Student: What surface does this antibody Fv cover on its target, a phosphotyrosine protein phosphatase from Sphingomonadales?

The target sequence: MKKVLFVCSQNRLRSPTAEQIFADHPGIEVSSAGTNADADNPLTPELVRWADMIFVMERTHREKLQRRFRGDLKSARIICLSIPDDYAFMDDGLVRLLRAKVGPHLPWKQPYQVVSGFSLATAPSPPHIRA

The starting design, numbered sequentially along each chain: VH: DVQLQESGPSLVKPSQTLSLTCSVTGDSITSNLWSWIRKFPGNRLEYMGYVYSINGAYYNPSLKSRISITRDTSKNQYYLDLNSVTTEDTATYYCANISLFYWGQGTLVTVSA VL: DIVLTQSPATLSVTPGNSVSLSCRASQSIRKFVHWYQQKSHESPRLLIKASNTLESGIPSRFSGSGSGTDFTLSINSVETEDFGMYFCQQGGTKLFTFGGGTKLEIK

This is the structural model for those sequences.
């Protein structure tokens, strides 16, 4: 189970959208947070230590994360998505960008299943990625 | 094309649970958020809430003690349960995906003795 | 919760004249307001997305403006098919909210 954290400034639009659209993705556990003290769910040392992968929306989010939580990051991968603060919550354009930019980094293989002559696997298809 | 269709009773007695089904064709209900919205007789719209994952839903705080929105991905359906209804819950109920701007046709539910 | 206040509640207009409908938010929602039209016995129809983006298939006599807390839907040269209810809706938080509506009716 890979623990995935999505980070923007306020945790109101971009990072909650990402958390919700990937909530059922197999093999991961998701959460979201904001870098600002007045965010809906502010970053904490505990949340940073919990994460195996951290997706930030902008370079400034990565810089704040690395500056403020260096001791808590351990070996977590930090990936900057470069998604500007231009979208409403669950905006279709934002959803499409998040699926395209996050999807390639997520696990798509499930553990082996023993199939008793019916279906081979029940893994969902990867998200459709255009470019 | 995505289509949403409400189904359920048109008459419910006070204190009972109002239960509605939204059947979705043309898209999977696992791919986005799926909402219930109601319109009162005075033309006021109220956003009731949405389901976004197997165990994840978000509710209007004014309703959160009475409302449940759930889904069945095998049937591509999602559901509204509103407990302890009163005559003030009389409304036209819509299922909707407001991120993609799709609406069902609406179903009038009357709460009366 | 973000409260959207629409005014006026009812607007009577002679076809051919132009009108403006107001939506005011209780706190900034930046540009994240949408405008819908709803005629009797129909579902809401999206007109304007994100304050000022005209939805495909909507006549160009409809336009939107505003950001922050004050938003306007304008209808230039109202036609008879334009009569009905108009709602604003905010998409700036996890809990979407609607304005109380403006009824556009023939004068």
């Amino acid at each position: 189970m890979k623990k995935v954290l999505f980070v923007c400034s306020q945790n109101r639009l971009r990072s909650p959208t990402a958390e919700q659209i990937f909530a059922d993705h197999p093999g991961i556990e998701v959460s979201s947070a904001g870098t600002n003290a007045d965010a809906d769910n502010p970053l904490t040392p505990e949340l940073v230590r919990w994460a195996d992968m951290i997706f930030v929306m902008e370079r400034t989010h990565r810089e704040k994360l690395q500056r403020r939580f260096r001791g808590d990051l351990k070996s977590a991968r930090i990936i900057c998505l470069s998604i500007p603060d231009d979208y409403a919550f669950m905006d279709d354009g934002l959803v499409r960008l998040l699926r395209a930019k996050v999807g390639p980094h997520l696990p798509w293989k499930q553990p082996y299943q023993v199939v008793s002559g019916f279906s081979l696997a029940t893994a969902p298809s990867p998200p459709h990625i255009r470019a | 094309d995505v289509q949403l269709q409400e189904s359920g009773p048109s008459l419910v007695k006070p204190s009972q649970t109002l239960s509605l089904t939204c059947s979705v064709t043309g898209d999977s209900i696992t791919s986005n958020l799926w909402s219930w919205i109601r319109k009162f007789p005075g033309n006021r719209l109220e956003y009731m809430g949405y389901v976004y994952s197997i165990n994840g839903a978000y509710y209007n705080p004014s309703l959160k003690s009475r409302i449940s929105i759930t889904r069945d991905t095998s049937k591509n359906q999602y559901y509204l349960d509103l407990n302890s209804v009163t005559t003030e819950d009389t409304a036209t109920y819509y299922c909707a995906n407001i991120s993609l701007f799709y609406w069902g046709q609406g179903t009038l539910v009357t709460v009366s003795a | 919760d973000i409260v959207l206040t629409q005014s006026p509640a009812t607007l009577s207009v002679t076809p051919g004249n132009s009108v403006s409908l107001s939506c005011r938010a209780s706190q900034s929602i930046r540009k994240f307001v949408h405008w819908y039209q709803q005629k009797s016995h129909e579902s809401p129809r999206l007109l304007i997305k994100a304050s000022n983006t005209l939805e495909s298939g909507i006549p160009s006599r409809f336009s939107g403006s505003g950001s922050g807390t004050d938003f306007t839907l304008s209808i230039n040269s109202v036609e008879t098919e334009d009569f009905g209810m108009y709602f604003c809706q905010q998409g700036g938080t996890k809990l979407f909210t609607f304005g109380g509506g403006t009824k556009l009716e023939i004068k």

Tutor: It covers the target's helix bearing Pro16 and Gln20, nearby Ala23 and Asp24, and the loop from Asp85 to Met90. The structures and every effect on binding come from a model's predictions, not from measurement.

Student: What does the first round, heavy-chain Tyr50Phe, do?

Tutor: This CDR-H2 tyrosine hydrogen-bonds to target Gln20 and lies against Gln20 and Phe89. Predicted affinity falls sharply. Phenylalanine keeps the packing but lacks the hydroxyl, so the missing hydrogen bond is the likely cause.

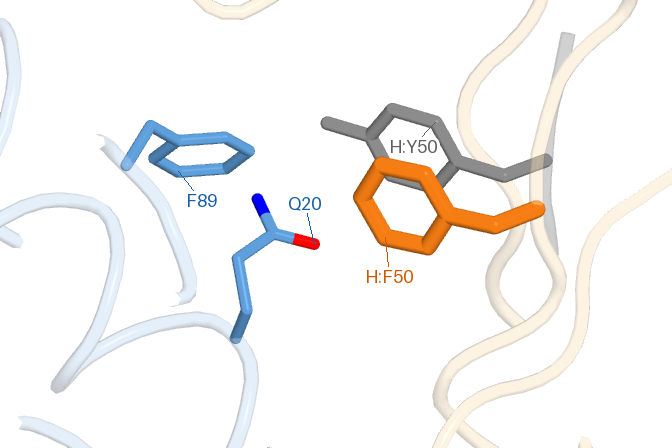
Heavy-chain Tyr50Phe beside target Gln20 and Phe89, with the old side chain gray, the new one orange and target residues blue. The close-ups each come from a single predicted structure, whose polar contacts are dashed; only those that persist from model to model count as bonds in the text.

Student: What about light-chain Phe32Leu with Lys94Glu?

Tutor: Phe32 in CDR-L1 nestles among target Leu13, Asp86, Tyr87 and Ala88, while Lys94 in CDR-L3 touches target Pro16 and Phe89. The pair brings a large predicted loss. The model cannot place the binder reliably; either the lost ring or the reversed charge could be responsible.

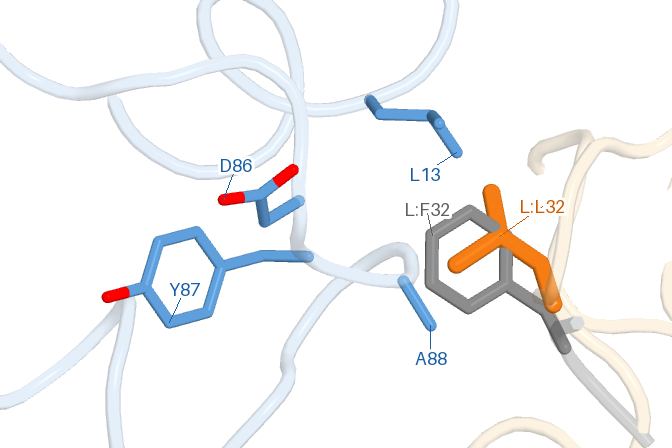
Light-chain Phe32Leu with target Leu13, Asp86, Tyr87 and Ala88.

Student: And heavy-chain Ser53Ala with light-chain Thr93Met?

Tutor: Ser53 grazes target Ala23 and Asp24, and Thr93 grazes target Leu13 and Phe89. This is expected to be a much weaker binder. No dependable binding position emerges, and such faint original contacts do not explain why.

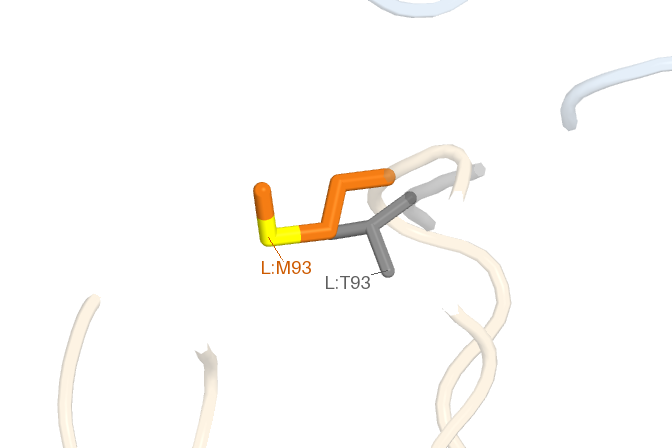
Light-chain Thr93Met, with no target residue near enough to draw.

Student: How do heavy-chain Ser31Leu and light-chain Gly92Asp fare?

Tutor: Ser31 only brushes target Arg99, as Gly92 does target Leu13. Predicted affinity drops steeply. Leu31 remains marginal, while light-chain Asp92 forms a salt bridge with target Arg12. Burying that charge may cost more than the bridge returns, but neither replacement is isolated.

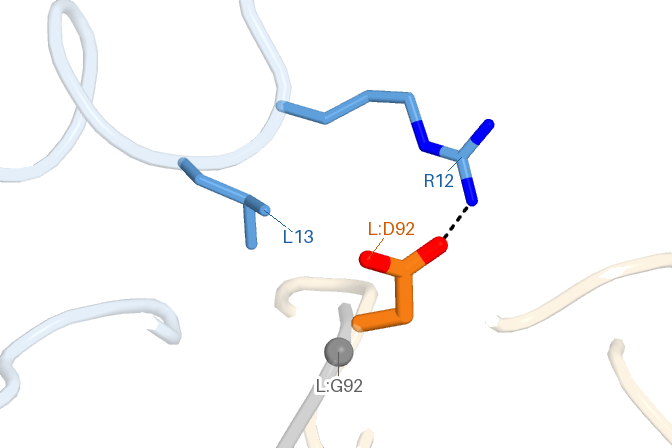
Light-chain Gly92Asp near target Arg12 and Leu13.

Student: What happens with light-chain Lys94Trp?

Tutor: The lysine rests against target Pro16 and Phe89. Replacing it gives a large predicted loss. Tryptophan keeps both contacts and also reaches target Asp40. Its rigid bulk may fit poorly, or the positive charge, also absent with glutamate, may matter.

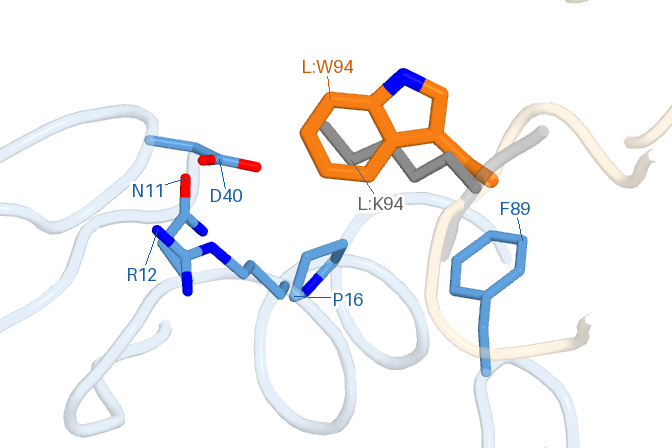
Light-chain Lys94Trp among target Asn11, Arg12, Pro16, Asp40 and Phe89.

Student: What about heavy-chain Tyr58Glu with Phe101Tyr?

Tutor: Neither original residue touches the target consistently. Predicted affinity rises, and this design replaces the start as the running best. Glu58 just reaches target Gln20, and Tyr101 still has no steady contact. Elsewhere, light-chain Lys49 gains a salt bridge to target Asp91, and heavy-chain Ser99 switches its hydrogen bond from target Met90 to Asp92. The benefit may be indirect and cannot be assigned to either replacement.

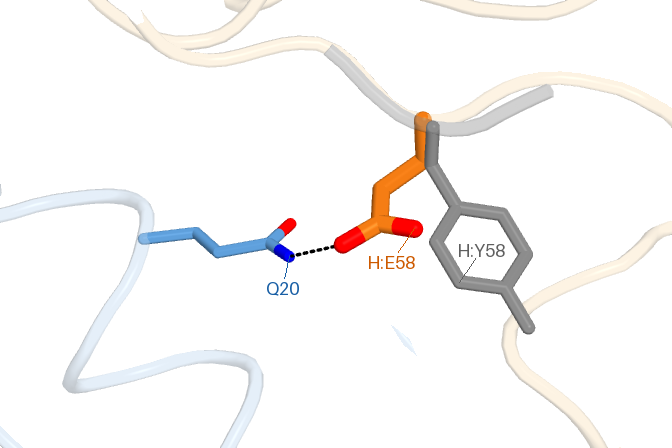
Heavy-chain Tyr58Glu near target Gln20.

Student: And heavy-chain Ser31Pro on top of that?

Tutor: This CDR-H1 serine sits at the fringe of target Arg99. The variant is expected to be a stronger binder and becomes the running best. Proline packs against target Ile21, and its backbone hydrogen-bonds to Arg99. Its ring restricts the backbone, perhaps favoring a useful loop shape that serine and leucine would not enforce.

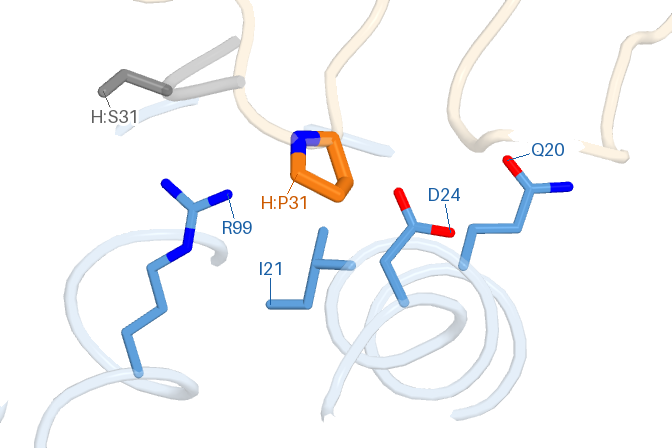
Heavy-chain Ser31Pro with target Gln20, Ile21, Asp24 and Arg99, the old binder overlaid on the new pose.

Student: What comes of heavy-chain Ile98Val with light-chain Gly92Ala?

Tutor: In the running best, Ile98 of CDR-H3 has no steady contact, and Gly92 skims target Leu13. There is a predicted gain, so both are carried forward. Val98 meets target Met90, while Ala92 still only skims Leu13. The binder shifts: heavy-chain Pro31 loses its contacts, and heavy-chain Ile29 settles on target Asp92, Val95 and Arg96. This reseating may help, though the two replacements cannot be separated.

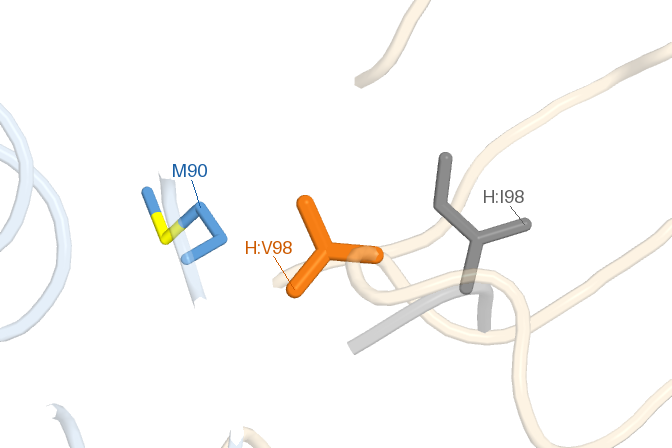
Heavy-chain Ile98Val beside target Met90, the old binder overlaid on the new pose.

Student: What does heavy-chain Ile29Val do?

Tutor: Ile29 lies along the target helix at Asp92, Val95 and Arg96. Predicted affinity is about the same, so the running best keeps isoleucine. Valine preserves that packing and adds a backbone hydrogen bond to target Arg99, while light-chain Lys31 loses its salt bridge to target Asp86. Either branched hydrophobic side chain seems adequate.

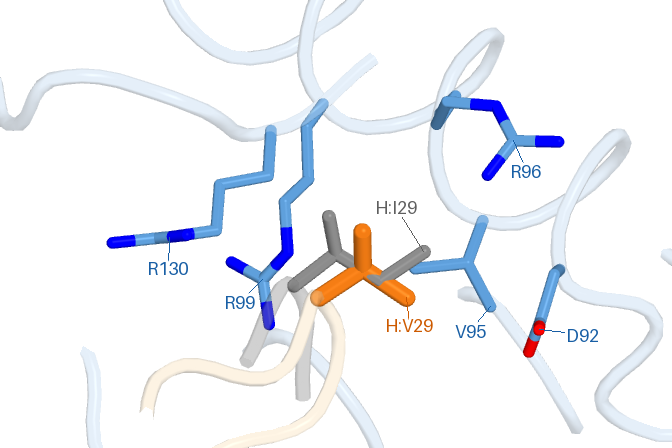
Heavy-chain Ile29Val with target Asp92, Val95, Arg96, Arg99 and Arg130.

Student: And light-chain Phe32Gly?

Tutor: The ring fills the space beside target Leu13 and Asp86 through Ala88. Without it, the design is expected to be a far weaker binder. Glycine makes no steady contact, and light-chain Arg30 loses its hydrogen bond to the backbone of target Asp85. Light-chain Lys31 moves onto target Leu13 and Asp85, but apparently cannot substitute for a broad aromatic face.

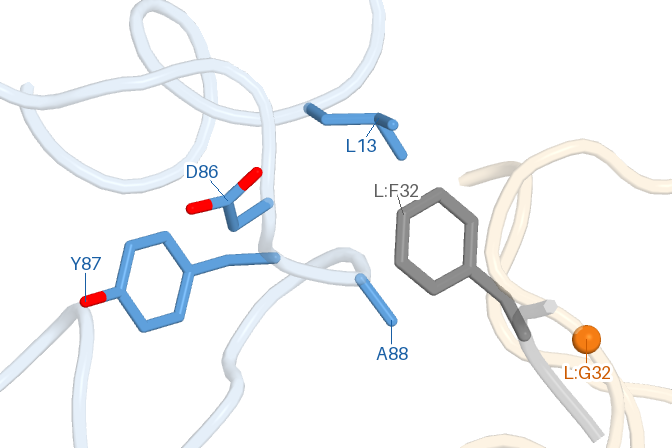
Light-chain Phe32Gly with target Leu13, Asp86, Tyr87 and Ala88.

Student: How about heavy-chain Asp27Ser with Glu58Ile?

Tutor: Asp27 has no regular target partner, and Glu58 lightly touches target Gln20. The result is a predicted loss. Each new residue makes as little contact as the old, but the binder shifts, with heavy-chain Ile29 leaving the helix and heavy-chain Pro31 returning to target Arg99. Removing two negative charges might matter; the contacts do not settle it.

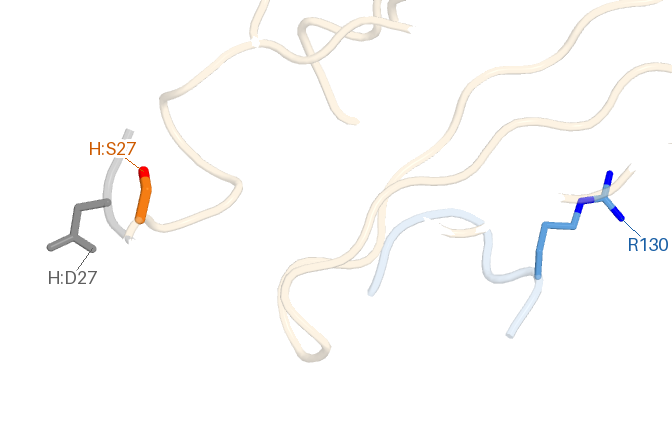
Heavy-chain Asp27Ser near target Arg130.

Student: What happens with heavy-chain Tyr50Asn?

Tutor: The tyrosine supplies a hydrogen bond to target Gln20 and packing against Gln20 and Phe89. Predicted affinity falls a long way. Asparagine is polar but short, scarcely reaching Gln20 and missing Phe89. Taken with the phenylalanine round, this suggests the site needs a hydroxyl held out at the end of a ring.

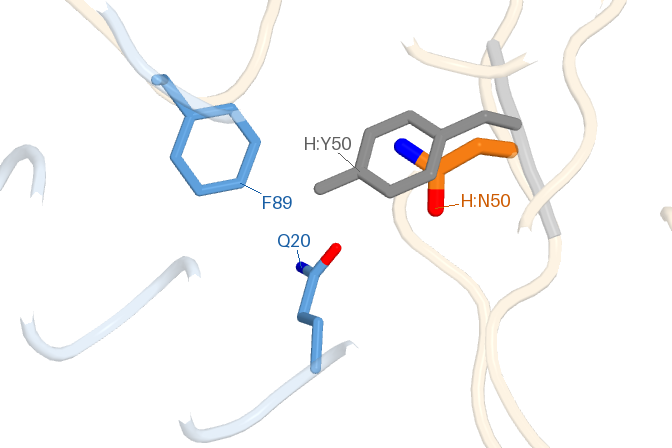
Heavy-chain Tyr50Asn beside target Gln20 and Phe89.

Student: And heavy-chain Ile54Val?

Tutor: Ile54 in CDR-H2 hydrogen-bonds to target Asp24 through its backbone. Predicted affinity holds roughly level, and the running best stands. Valine makes the same bond, which probably explains why trimming the side chain matters little.

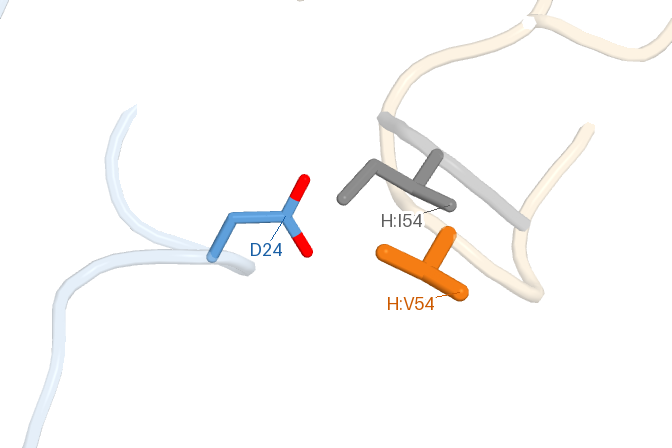
Heavy-chain Ile54Val beside target Asp24.

Student: What about heavy-chain Tyr52Gln?

Tutor: This CDR-H2 ring covers target Gln20 and Ala23. The predicted loss is large. Glutamine retains only the Gln20 contact, and the binder moves, breaking the hydrogen bonds from heavy-chain Tyr50 to target Gln20 and heavy-chain Ile54 to target Asp24. The ring probably braces the loop for those neighboring bonds.

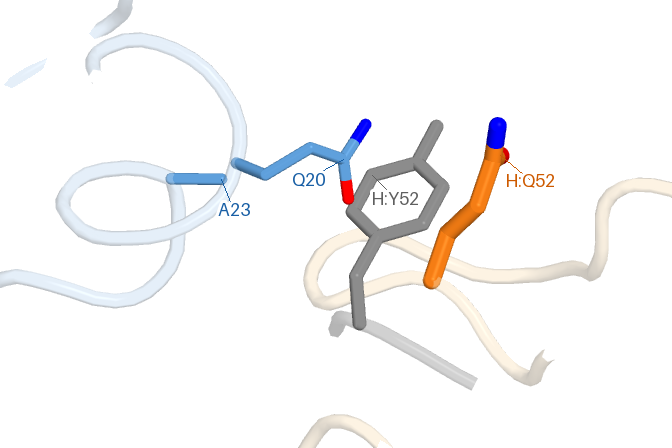
Heavy-chain Tyr52Gln with target Gln20 and Ala23.

Student: How does light-chain Lys31Arg fare?

Tutor: Lys31 leans on target Asp86 and forms a salt bridge with it. Predicted affinity is essentially unchanged, so lysine stays. Arginine instead hydrogen-bonds to the backbone of Asp86, suggesting that this particular salt bridge is replaceable.

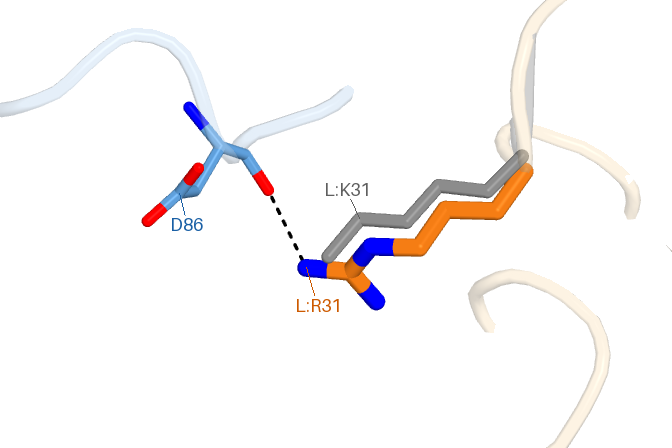
Light-chain Lys31Arg beside target Asp86.

Student: And heavy-chain Tyr52Glu?

Tutor: The running best has that tyrosine spread over target Gln20 and Ala23. With glutamate, it is expected to be a much weaker binder. Glu52 touches only Gln20, and although heavy-chain Ser53 gains hydrogen bonds there, heavy-chain Tyr50 loses its hold on that residue. Neutral glutamine fares similarly, so the missing ring is a likelier explanation than the added charge.

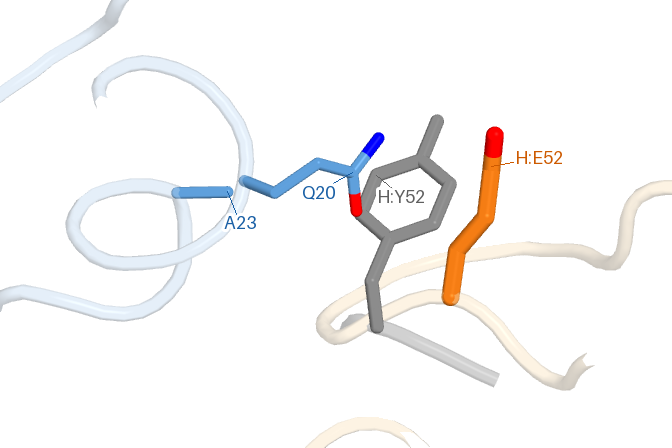
Heavy-chain Tyr52Glu with target Gln20 and Ala23.

Student: What does heavy-chain Leu33Ser do?

Tutor: Leu33 in CDR-H1 contacts target Ile21 and Met90. There is no clear predicted gain or loss, and leucine is retained. Serine hardly reaches Met90, and heavy-chain Ile29 leaves the helix. However, heavy-chain Pro31 regains target Arg99 and heavy-chain Glu58 hydrogen-bonds to target Gln20, which may compensate.

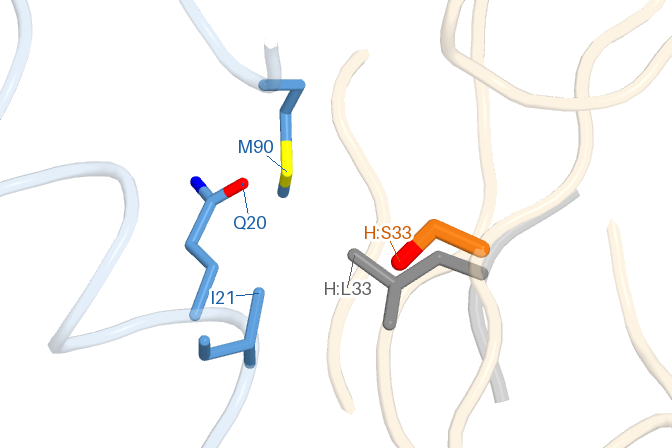
Heavy-chain Leu33Ser with target Gln20, Ile21 and Met90.

Student: Which design is best overall?

Tutor: The one carrying heavy-chain Ser31Pro, Tyr58Glu, Ile98Val and Phe101Tyr with light-chain Gly92Ala. It is expected to be a far stronger binder than the start, and its interface is modelled with confidence.

Its sequence: VH: DVQLQESGPSLVKPSQTLSLTCSVTGDSITPNLWSWIRKFPGNRLEYMGYVYSINGAEYNPSLKSRISITRDTSKNQYYLDLNSVTTEDTATYYCANVSLYYWGQGTLVTVSA VL: DIVLTQSPATLSVTPGNSVSLSCRASQSIRKFVHWYQQKSHESPRLLIKASNTLESGIPSRFSGSGSGTDFTLSINSVETEDFGMYFCQQGATKLFTFGGGTKLEIK

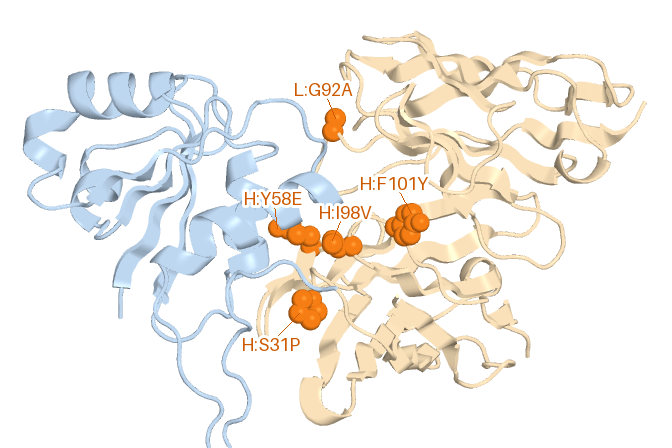
The whole final complex, with the target pale blue, the binder pale orange and side chains differing from the start as orange spheres.

Student: So what does this target want from a binder?

Tutor: The predictions favor aromatic anchors on two patches. At target Gln20, Ala23 and Phe89, they favor tyrosines at heavy-chain 50 and 52, the first apparently for its hydroxyl and reach, the second for its ring. At target Leu13 and Asp86 through Ala88, they favor light-chain Phe32. They also prefer slender, positive lysine to tryptophan at light-chain 94, beside target Phe89.

Around these anchors, the best model pairs heavy-chain Arg71 with target Asp24, and light-chain Arg30, Lys31 and Lys49 with target Asp85, Asp86 and Asp91. Proline is favored at heavy-chain 31, while the other retained replacements are supported only as pairs. Conservative changes appear tolerated at heavy-chain 29 and 54 and light-chain 31, as does serine at heavy-chain 33.

The predictions argue against removing the anchoring rings or the hydroxyl of heavy-chain Tyr50, and against assuming that an extra salt bridge or a larger side chain means a better fit.